Q: The target is an HTH HARE-type domain-containing protein from Hungatella hathewayi.

Target sequence: MGYSFLDLAKEVLEYESIPLSVEEIWEAAGRNGLLEKLSSSGTPPFRTLSARIYVDLKNNQDTIFEQVSKRPAKFFLKGQTAGL

Starting nanobody binder, numbered sequentially: QVQLQESGGGLVQPGGSLRLSCAASGSVSSIELMGWYRQAPGKQREQVATISTDGYTEYADSVKGRFTISRDNAKNTVYLQMNSLKPEDTAVYYCNAFYSLDEYEYDQSWGQGTQVTVSS

The predicted pose of the binder on its target:
Amino acid sequence: MGYSFLDLAKEVLEYESIPLSVEEIWEAAGRNGLLEKLSSSGTPPFRTLSARIYVDLKNNQDTIFEQVSKRPAKFFLKGQTAGL
Amino acid sequence: QVQLQESGGGLVQPGGSLRLSCAASGSVSSIELMGWYRQAPGKQREQVATISTDGYTEYADSVKGRFTISRDNAKNTVYLQMNSLKPEDTAVYYCNAFYSLDEYEYDQSWGQGTQVTVSS
Repeated sequence: MGYSFLDLAKEVLEYESIPLSVEEIWEAAGRNGLLEKLSSSGTPPFRTLSARIYVDLKNNQDTIFEQVSKRPAKFFLKGQTAGL
Repeated sequence: QVQLQESGGGLVQPGGSLRLSCAASGSVSSIELMGWYRQAPGKQREQVATISTDGYTEYADSVKGRFTISRDNAKNTVYLQMNSLKPEDTAVYYCNAFYSLDEYEYDQSWGQGTQVTVSS
């Protein structure tokens, strides 16, 4: 129904086409006006996006995300080839 | 570590209401997100509602407008007010807390589950 943090992360990763940290996803979302699309609440803090991606990775068998590195933590979309 | 204590489940008729509670203890300052999941027999566990420590909420489409998640930050307790209950809401409801161990590592805790049964 509504536009979620995970929808926002998907959109950013599709457009940028490289693995990104949560901070980089947040910054790109801000630059592209995506934060306003989170219409079900006010402006959420950066920490909320980080928690929601990790929760999805741990709890959603159908997650579209993957963590591609740990130090620094970077995320990408399953089945998409990154320009490394 | 974070420990969770759930309460509030039960048997209710269609159209009825229940309120679930989940109190967190332990390393509560490290909690980033709390929420409710549910699992009906033969189905995958699904996210129902979540709330961040700053009060930002998200709901599954199937419960939006009927369920309300809220948080008492002073008591580290989240509540799920379930109104207009339907037989399809019958499930075991689990509280979940997602918390940081350090900058690079997260963990989560689950409650024991509480049965909600909506039946005439």

A: All structures and binding effects here are computed, not measured.

Q: What happens when the binder's Glu58 goes to Phe and Phe98 to Met?

A: The mutant is predicted to weaken binding greatly and has no reliable pose. Glu58 forms a salt bridge with target Arg52, which Phe cannot do, while Phe98 rests against target Ala51, Tyr54, Val55 and Lys58. Either swap could be responsible.

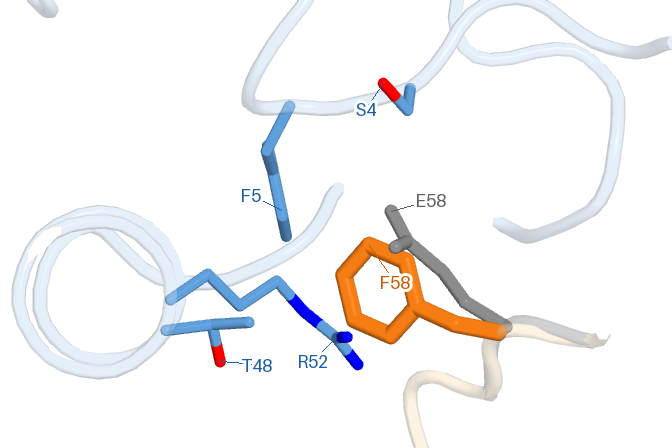
Glu58 to Phe, overlaid on the earlier pose near target Phe5 and Arg52, with the old side chain gray, the new orange and the target blue. In every panel, a dashed line is a polar contact in that particular model; the discussion ignores those that don't recur across predictions.

Q: And Asp54 to Trp with Tyr56 to Arg?

A: It ranks lower than the start, with an uncertain pose. Asp54 only grazes target Pro45, but Tyr56 lies against target Phe5, Ser41 and Pro44. Arg might be unwelcome so near target Arg52, or Trp too bulky.

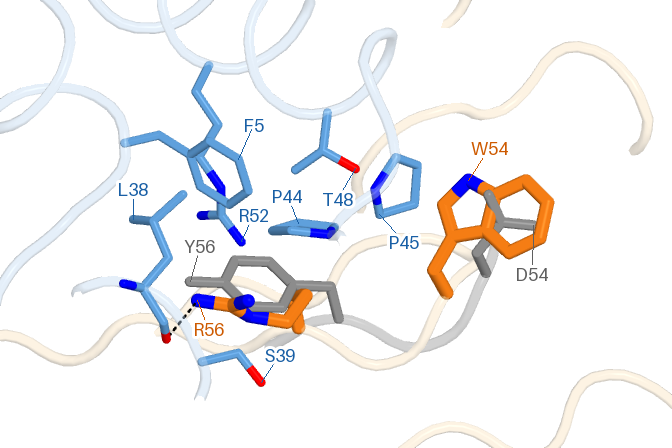
Asp54 to Trp and Tyr56 to Arg, with target Phe5, Pro45 and Arg52.

Q: Glu103 to Arg with Tyr106 to Trp?

A: This is predicted to strengthen binding, and both swaps carry forward. Neither residue at 103 holds a steady contact. Trp106 gives up Tyr's hydrogen bond to target Ser50 but covers target Ala51 as well as Tyr54, so the broader ring may be what helps.

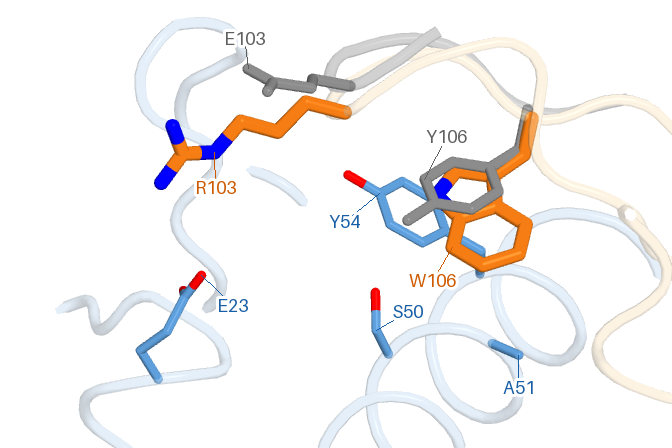
Tyr106 to Trp and Glu103 to Arg, with target Glu23, Ser50, Ala51 and Tyr54.

Q: Tyr56 to Met with Tyr104 to Phe?

A: The pair is predicted to be tolerated, with no clear gain, and is not kept. Met56 trades hydrogen bonds to the target's loop backbone at Ser41 and Thr43 for packing against Phe5 and Ser39. Residue 104 moves from target Arg71 to Phe46 and Tyr54.

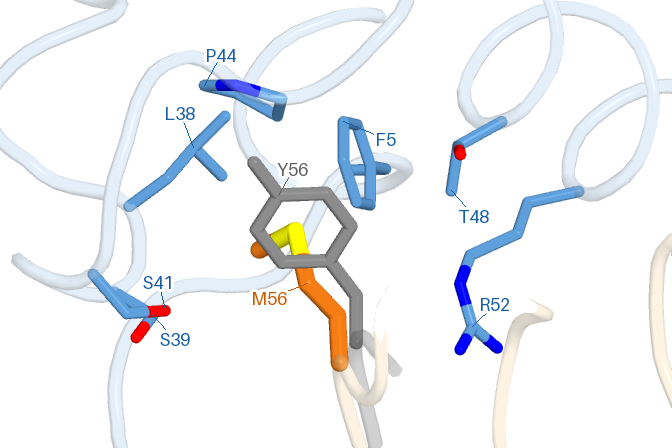
Tyr56 to Met, with target Phe5, Ser39 and Ser41.

Q: Ser100 to Glu with Trp106 to Ile?

A: The predicted effect is strongly negative, and no dependable pose emerges. Ser100 only brushes target Arg47. Ile probably cannot cover target Ala51 and Tyr54 as Trp does, though Glu100 may share the blame.

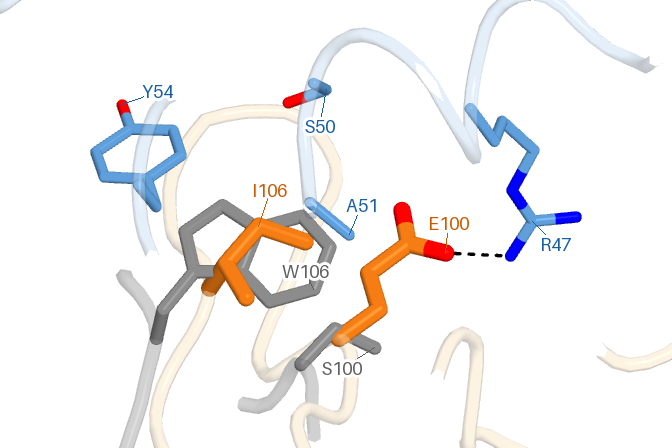
Trp106 to Ile and Ser100 to Glu, with target Arg47, Ala51 and Tyr54.

Q: Gln108 to Asp alone?

A: That is predicted to diminish binding, leaving the pose unclear. Gln108 hydrogen-bonds to target Asn59, and the shorter, charged Asp may be unable to keep that bond.

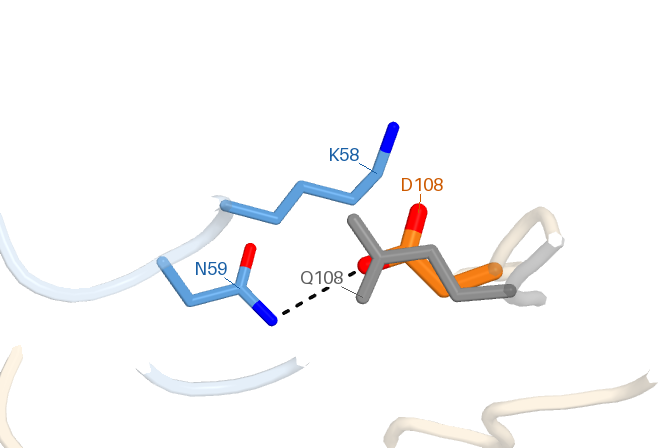
Gln108 to Asp, with target Lys58 and Asn59.

Q: Ser52 to Asn with Phe98 to Tyr?

A: It ranks far lower, with no trustworthy pose. Ser52 sits at the edge of target Thr48 and Arg52, and Phe98 against target Tyr54, Val55 and Lys58. Both swaps add bulk, so crowding is possible.

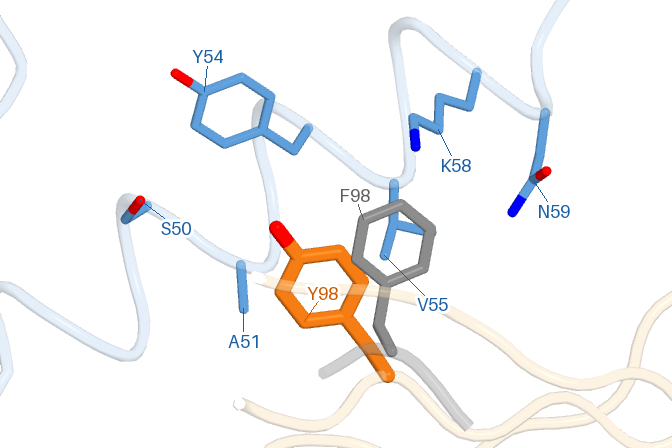
Phe98 to Tyr, with target Tyr54, Val55 and Lys58.

Q: Asn96 to Asp, Phe98 to Asp and Tyr104 to Asn?

A: Together they are predicted to be very damaging, and the pose is unresolved. Asn96 hardly reaches target Asn59, but the rings touching target Val55 and Arg71 are both removed. Burying a charge near that valine is probably costly.

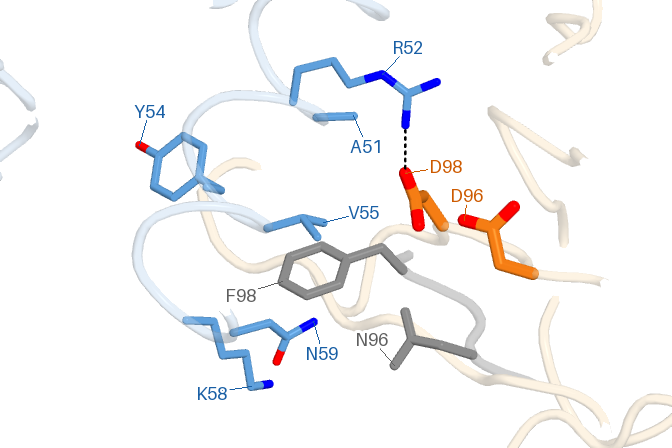
Phe98 to Asp and Asn96 to Asp, with target Tyr54, Val55 and Asn59.

Q: Ser52 to Thr, Asn96 to Ser and Phe98 to Leu?

A: The mutant ranks below the best design so far. Leu98 keeps Phe's partners and adds target Ala51, Thr52 meets target Thr48, and Ser96 holds no contact. Binder Glu58 loses its hydrogen bond to the backbone of target Phe5, but the contacts give no clear explanation.

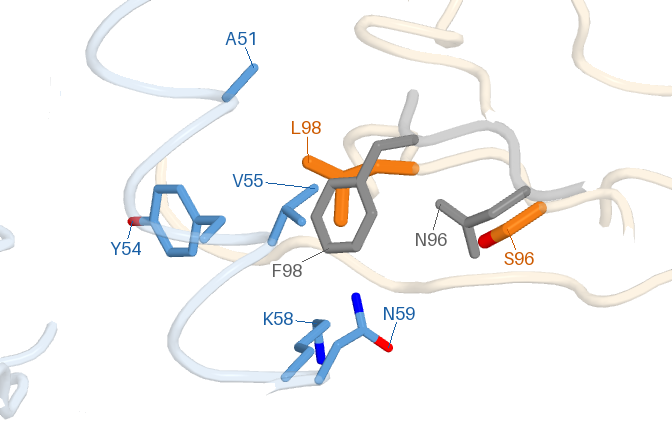
Phe98 to Leu and Asn96 to Ser, with target Ala51, Val55 and Asn59.

Q: Phe98 to His with Tyr104 to Glu?

A: The predicted effect is negative. His98 gains a hydrogen bond to target Asn59 but leaves target Tyr54, while residue 104 shifts from target Arg71 to Ala73. The new polar contacts may not repay the lost packing.

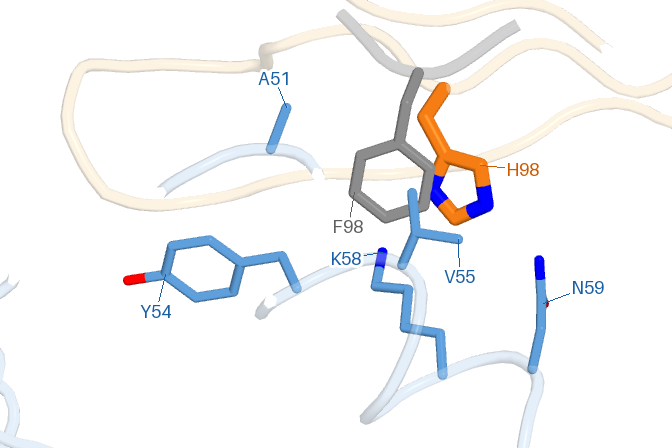
Phe98 to His, with target Tyr54, Val55 and Asn59.

Q: Tyr56 to Phe?

A: It ranks about level and is not adopted. The hydrogen bonds to target Ser41 and Thr43 disappear, as does packing against target Pro44 and Pro45, which suggests those loop contacts are dispensable.

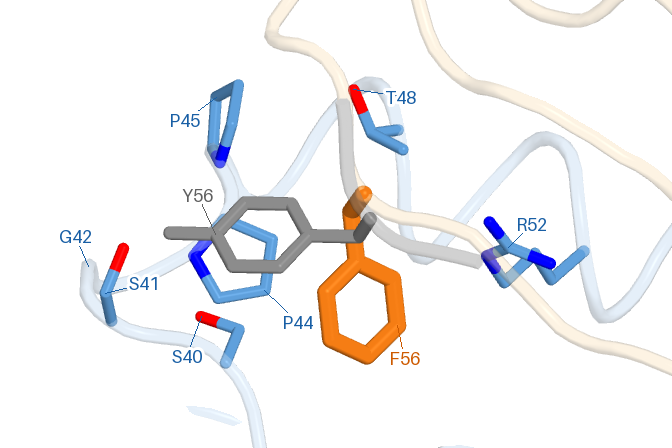
Tyr56 to Phe, with target Ser41, Pro44 and Pro45.

Q: Tyr56 to Asn?

A: This swap is predicted to boost binding and is kept. Asn leaves the same loop, touches target Phe5 and adds a side-chain hydrogen bond to target Arg52 alongside the existing backbone one. Tyr, Met and Phe make only the backbone bond to that arginine, which may explain the gain.

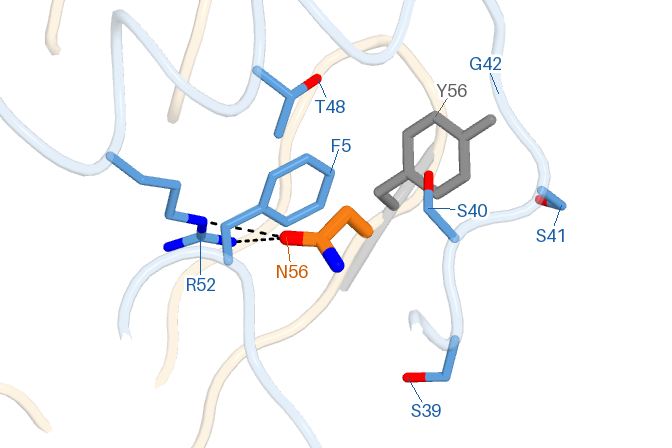
Tyr56 to Asn, with target Phe5 and Arg52.

Q: Trp106 to Ile with Gln108 to Asp?

A: Predicted binding weakens sharply. Ile106 retains target Tyr54 but loses Ser50 and Ala51. Asp108 exchanges the hydrogen bond to target Asn59 for a salt bridge with target Lys58, which apparently does not compensate.

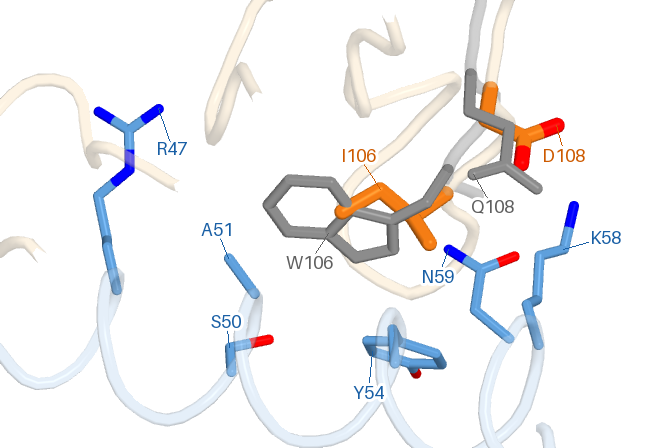
Trp106 to Ile and Gln108 to Asp, with target Tyr54, Lys58 and Asn59.

Q: Thr57 to Ala, Phe98 to Ala and Tyr104 to Phe?

A: The combination is predicted to be advantageous and becomes the best design so far. Residue 57 still just skims target Arg52, Ala98 touches only target Tyr54, and residue 104 moves from target Ala73 to Glu23. Binder Ser30 and Glu32 gain hydrogen bonds to target Arg47 and Thr48, respectively. A smaller residue 98 may let the binder settle differently, but no swap can be credited alone.

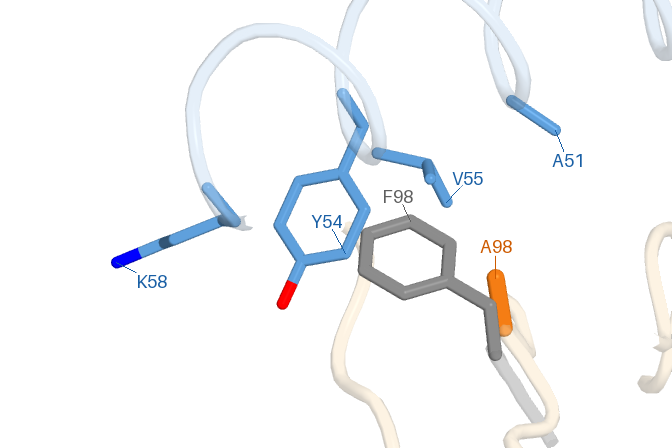
Phe98 to Ala, with target Tyr54, Val55 and Lys58.

Q: Ser30 to Thr, Leu33 to Met and Ser100 to Asn?

A: This mutant ranks lower. Met33 keeps Leu's contacts with target Ala51, Arg52 and Val55, but the hydrogen bonds from both serine positions to target Arg47 vanish. Binder Glu32 also loses target Thr48, so a loosened hold on this patch is a likely cause.

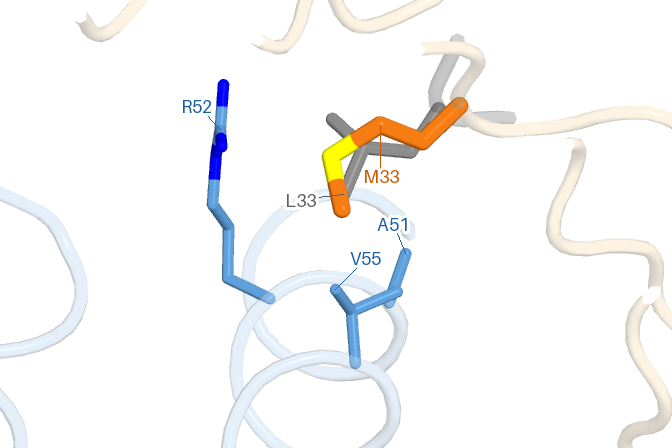
Leu33 to Met, with target Ala51, Arg52 and Val55.

Q: Ala98 to Gly?

A: It is predicted to weaken binding greatly. Contact with target Tyr54 goes, as do the bonds from binder Ser30 to target Arg47 and binder Glu32 to target Thr48. Losing the methyl group may leave a gap or make the binder's CDR3 loop too flexible.

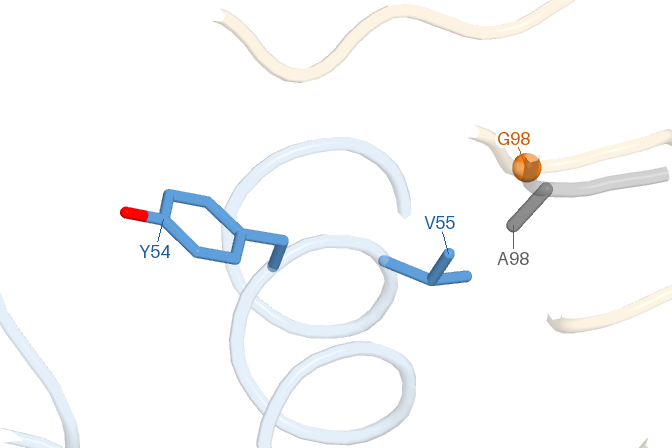
Ala98 to Gly, with target Tyr54 and Val55.

Q: Glu32 to Phe, Asp54 to Pro and Gln108 to Thr?

A: The ranking falls steeply. Phe32 preserves the packing but forfeits the salt bridge to target Arg47 and the hydrogen bond to target Thr48. Pro54 slips off target Pro45, and Thr108 touches target Lys58 instead of Tyr54 and Asn59. Each loss could contribute.

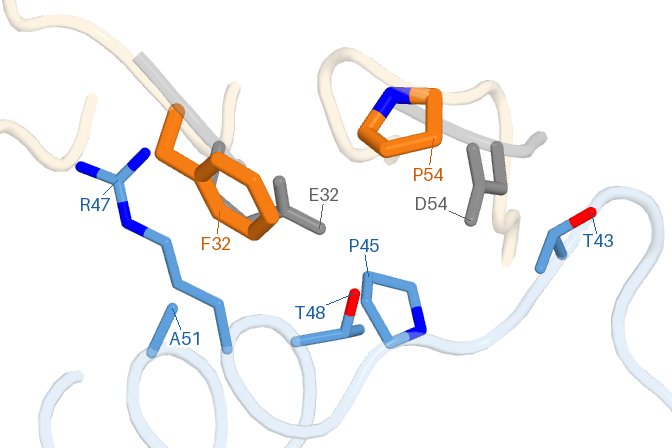
Glu32 to Phe and Asp54 to Pro, with target Pro45, Arg47 and Thr48.

Q: Phe104 to Asp with Gln108 to Glu?

A: These are predicted to diminish binding. Asp104 loses contact with target Glu23, perhaps through repulsion. Glu108 still bonds to target Asn59 but leaves Tyr54, and binder Tyr37 loses its own bond to that asparagine.

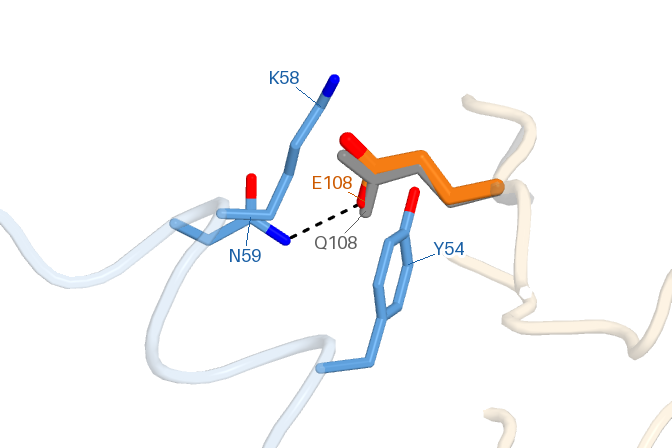
Gln108 to Glu, with target Tyr54, Lys58 and Asn59.

Q: Leu33 to Phe with Glu58 to Gln?

A: The predicted effect is heavily negative. Phe33 keeps Leu's partners, and Gln58 still touches target Arg52 but cannot form the salt bridge. The missing charge is a plausible cause, although Phe could also crowd the interface.

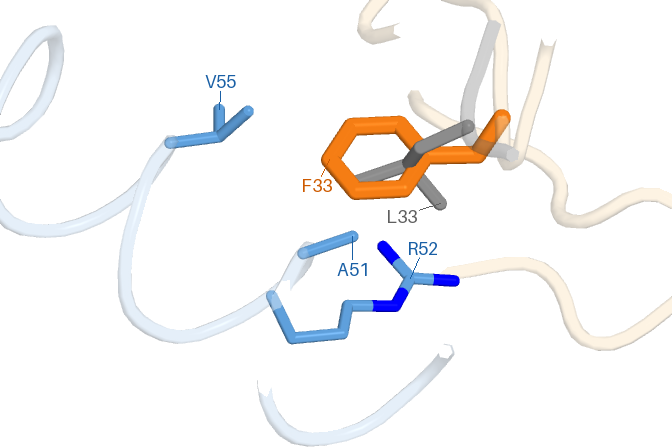
Leu33 to Phe, with target Ala51, Arg52 and Val55.

Q: Which design ranks highest overall?

A: The one carrying Tyr56 to Asn, Thr57 to Ala, Phe98 to Ala, Glu103 to Arg, Tyr104 to Phe and Tyr106 to Trp. It ranks far above the start, with moderate confidence in its predicted interface.

Its sequence: QVQLQESGGGLVQPGGSLRLSCAASGSVSSIELMGWYRQAPGKQREQVATISTDGNAEYADSVKGRFTISRDNAKNTVYLQMNSLKPEDTAVYYCNAAYSLDRFEWDQSWGQGTQVTVSS

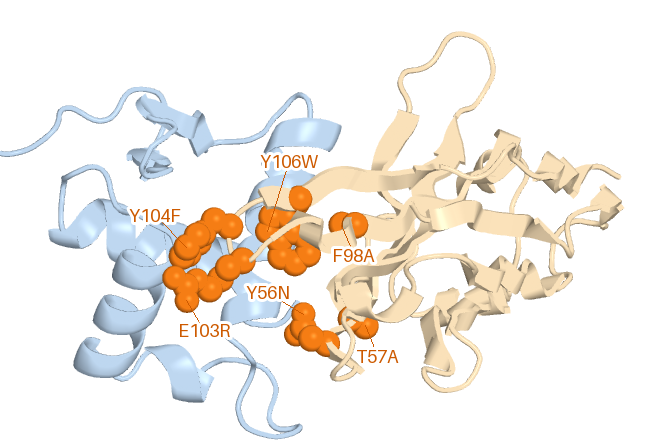
The final complex, with the target pale blue, the binder pale orange and changed side chains as orange spheres.

Q: What does this target want from a binder?

A: The predictions favor acidic and polar partners for the target's helical arginines: binder Glu32, Ser30 and Ser100 for Arg47, and Glu58, Thr50 and Asn56 for Arg52. Over target Ala51, Tyr54 and Val55, they favor nonpolar cover from Leu33, a broad Trp106 and a small Ala98. Neutral hydrogen bonders, Gln108 and Tyr37, suit target Asn59.

They disfavor Gly at binder position 98 and Asp at 108. On evidence from combined swaps only, they also argue against removing the charge at 32 or 58, shrinking Trp106 to Ile, or putting acids at 98 or 104.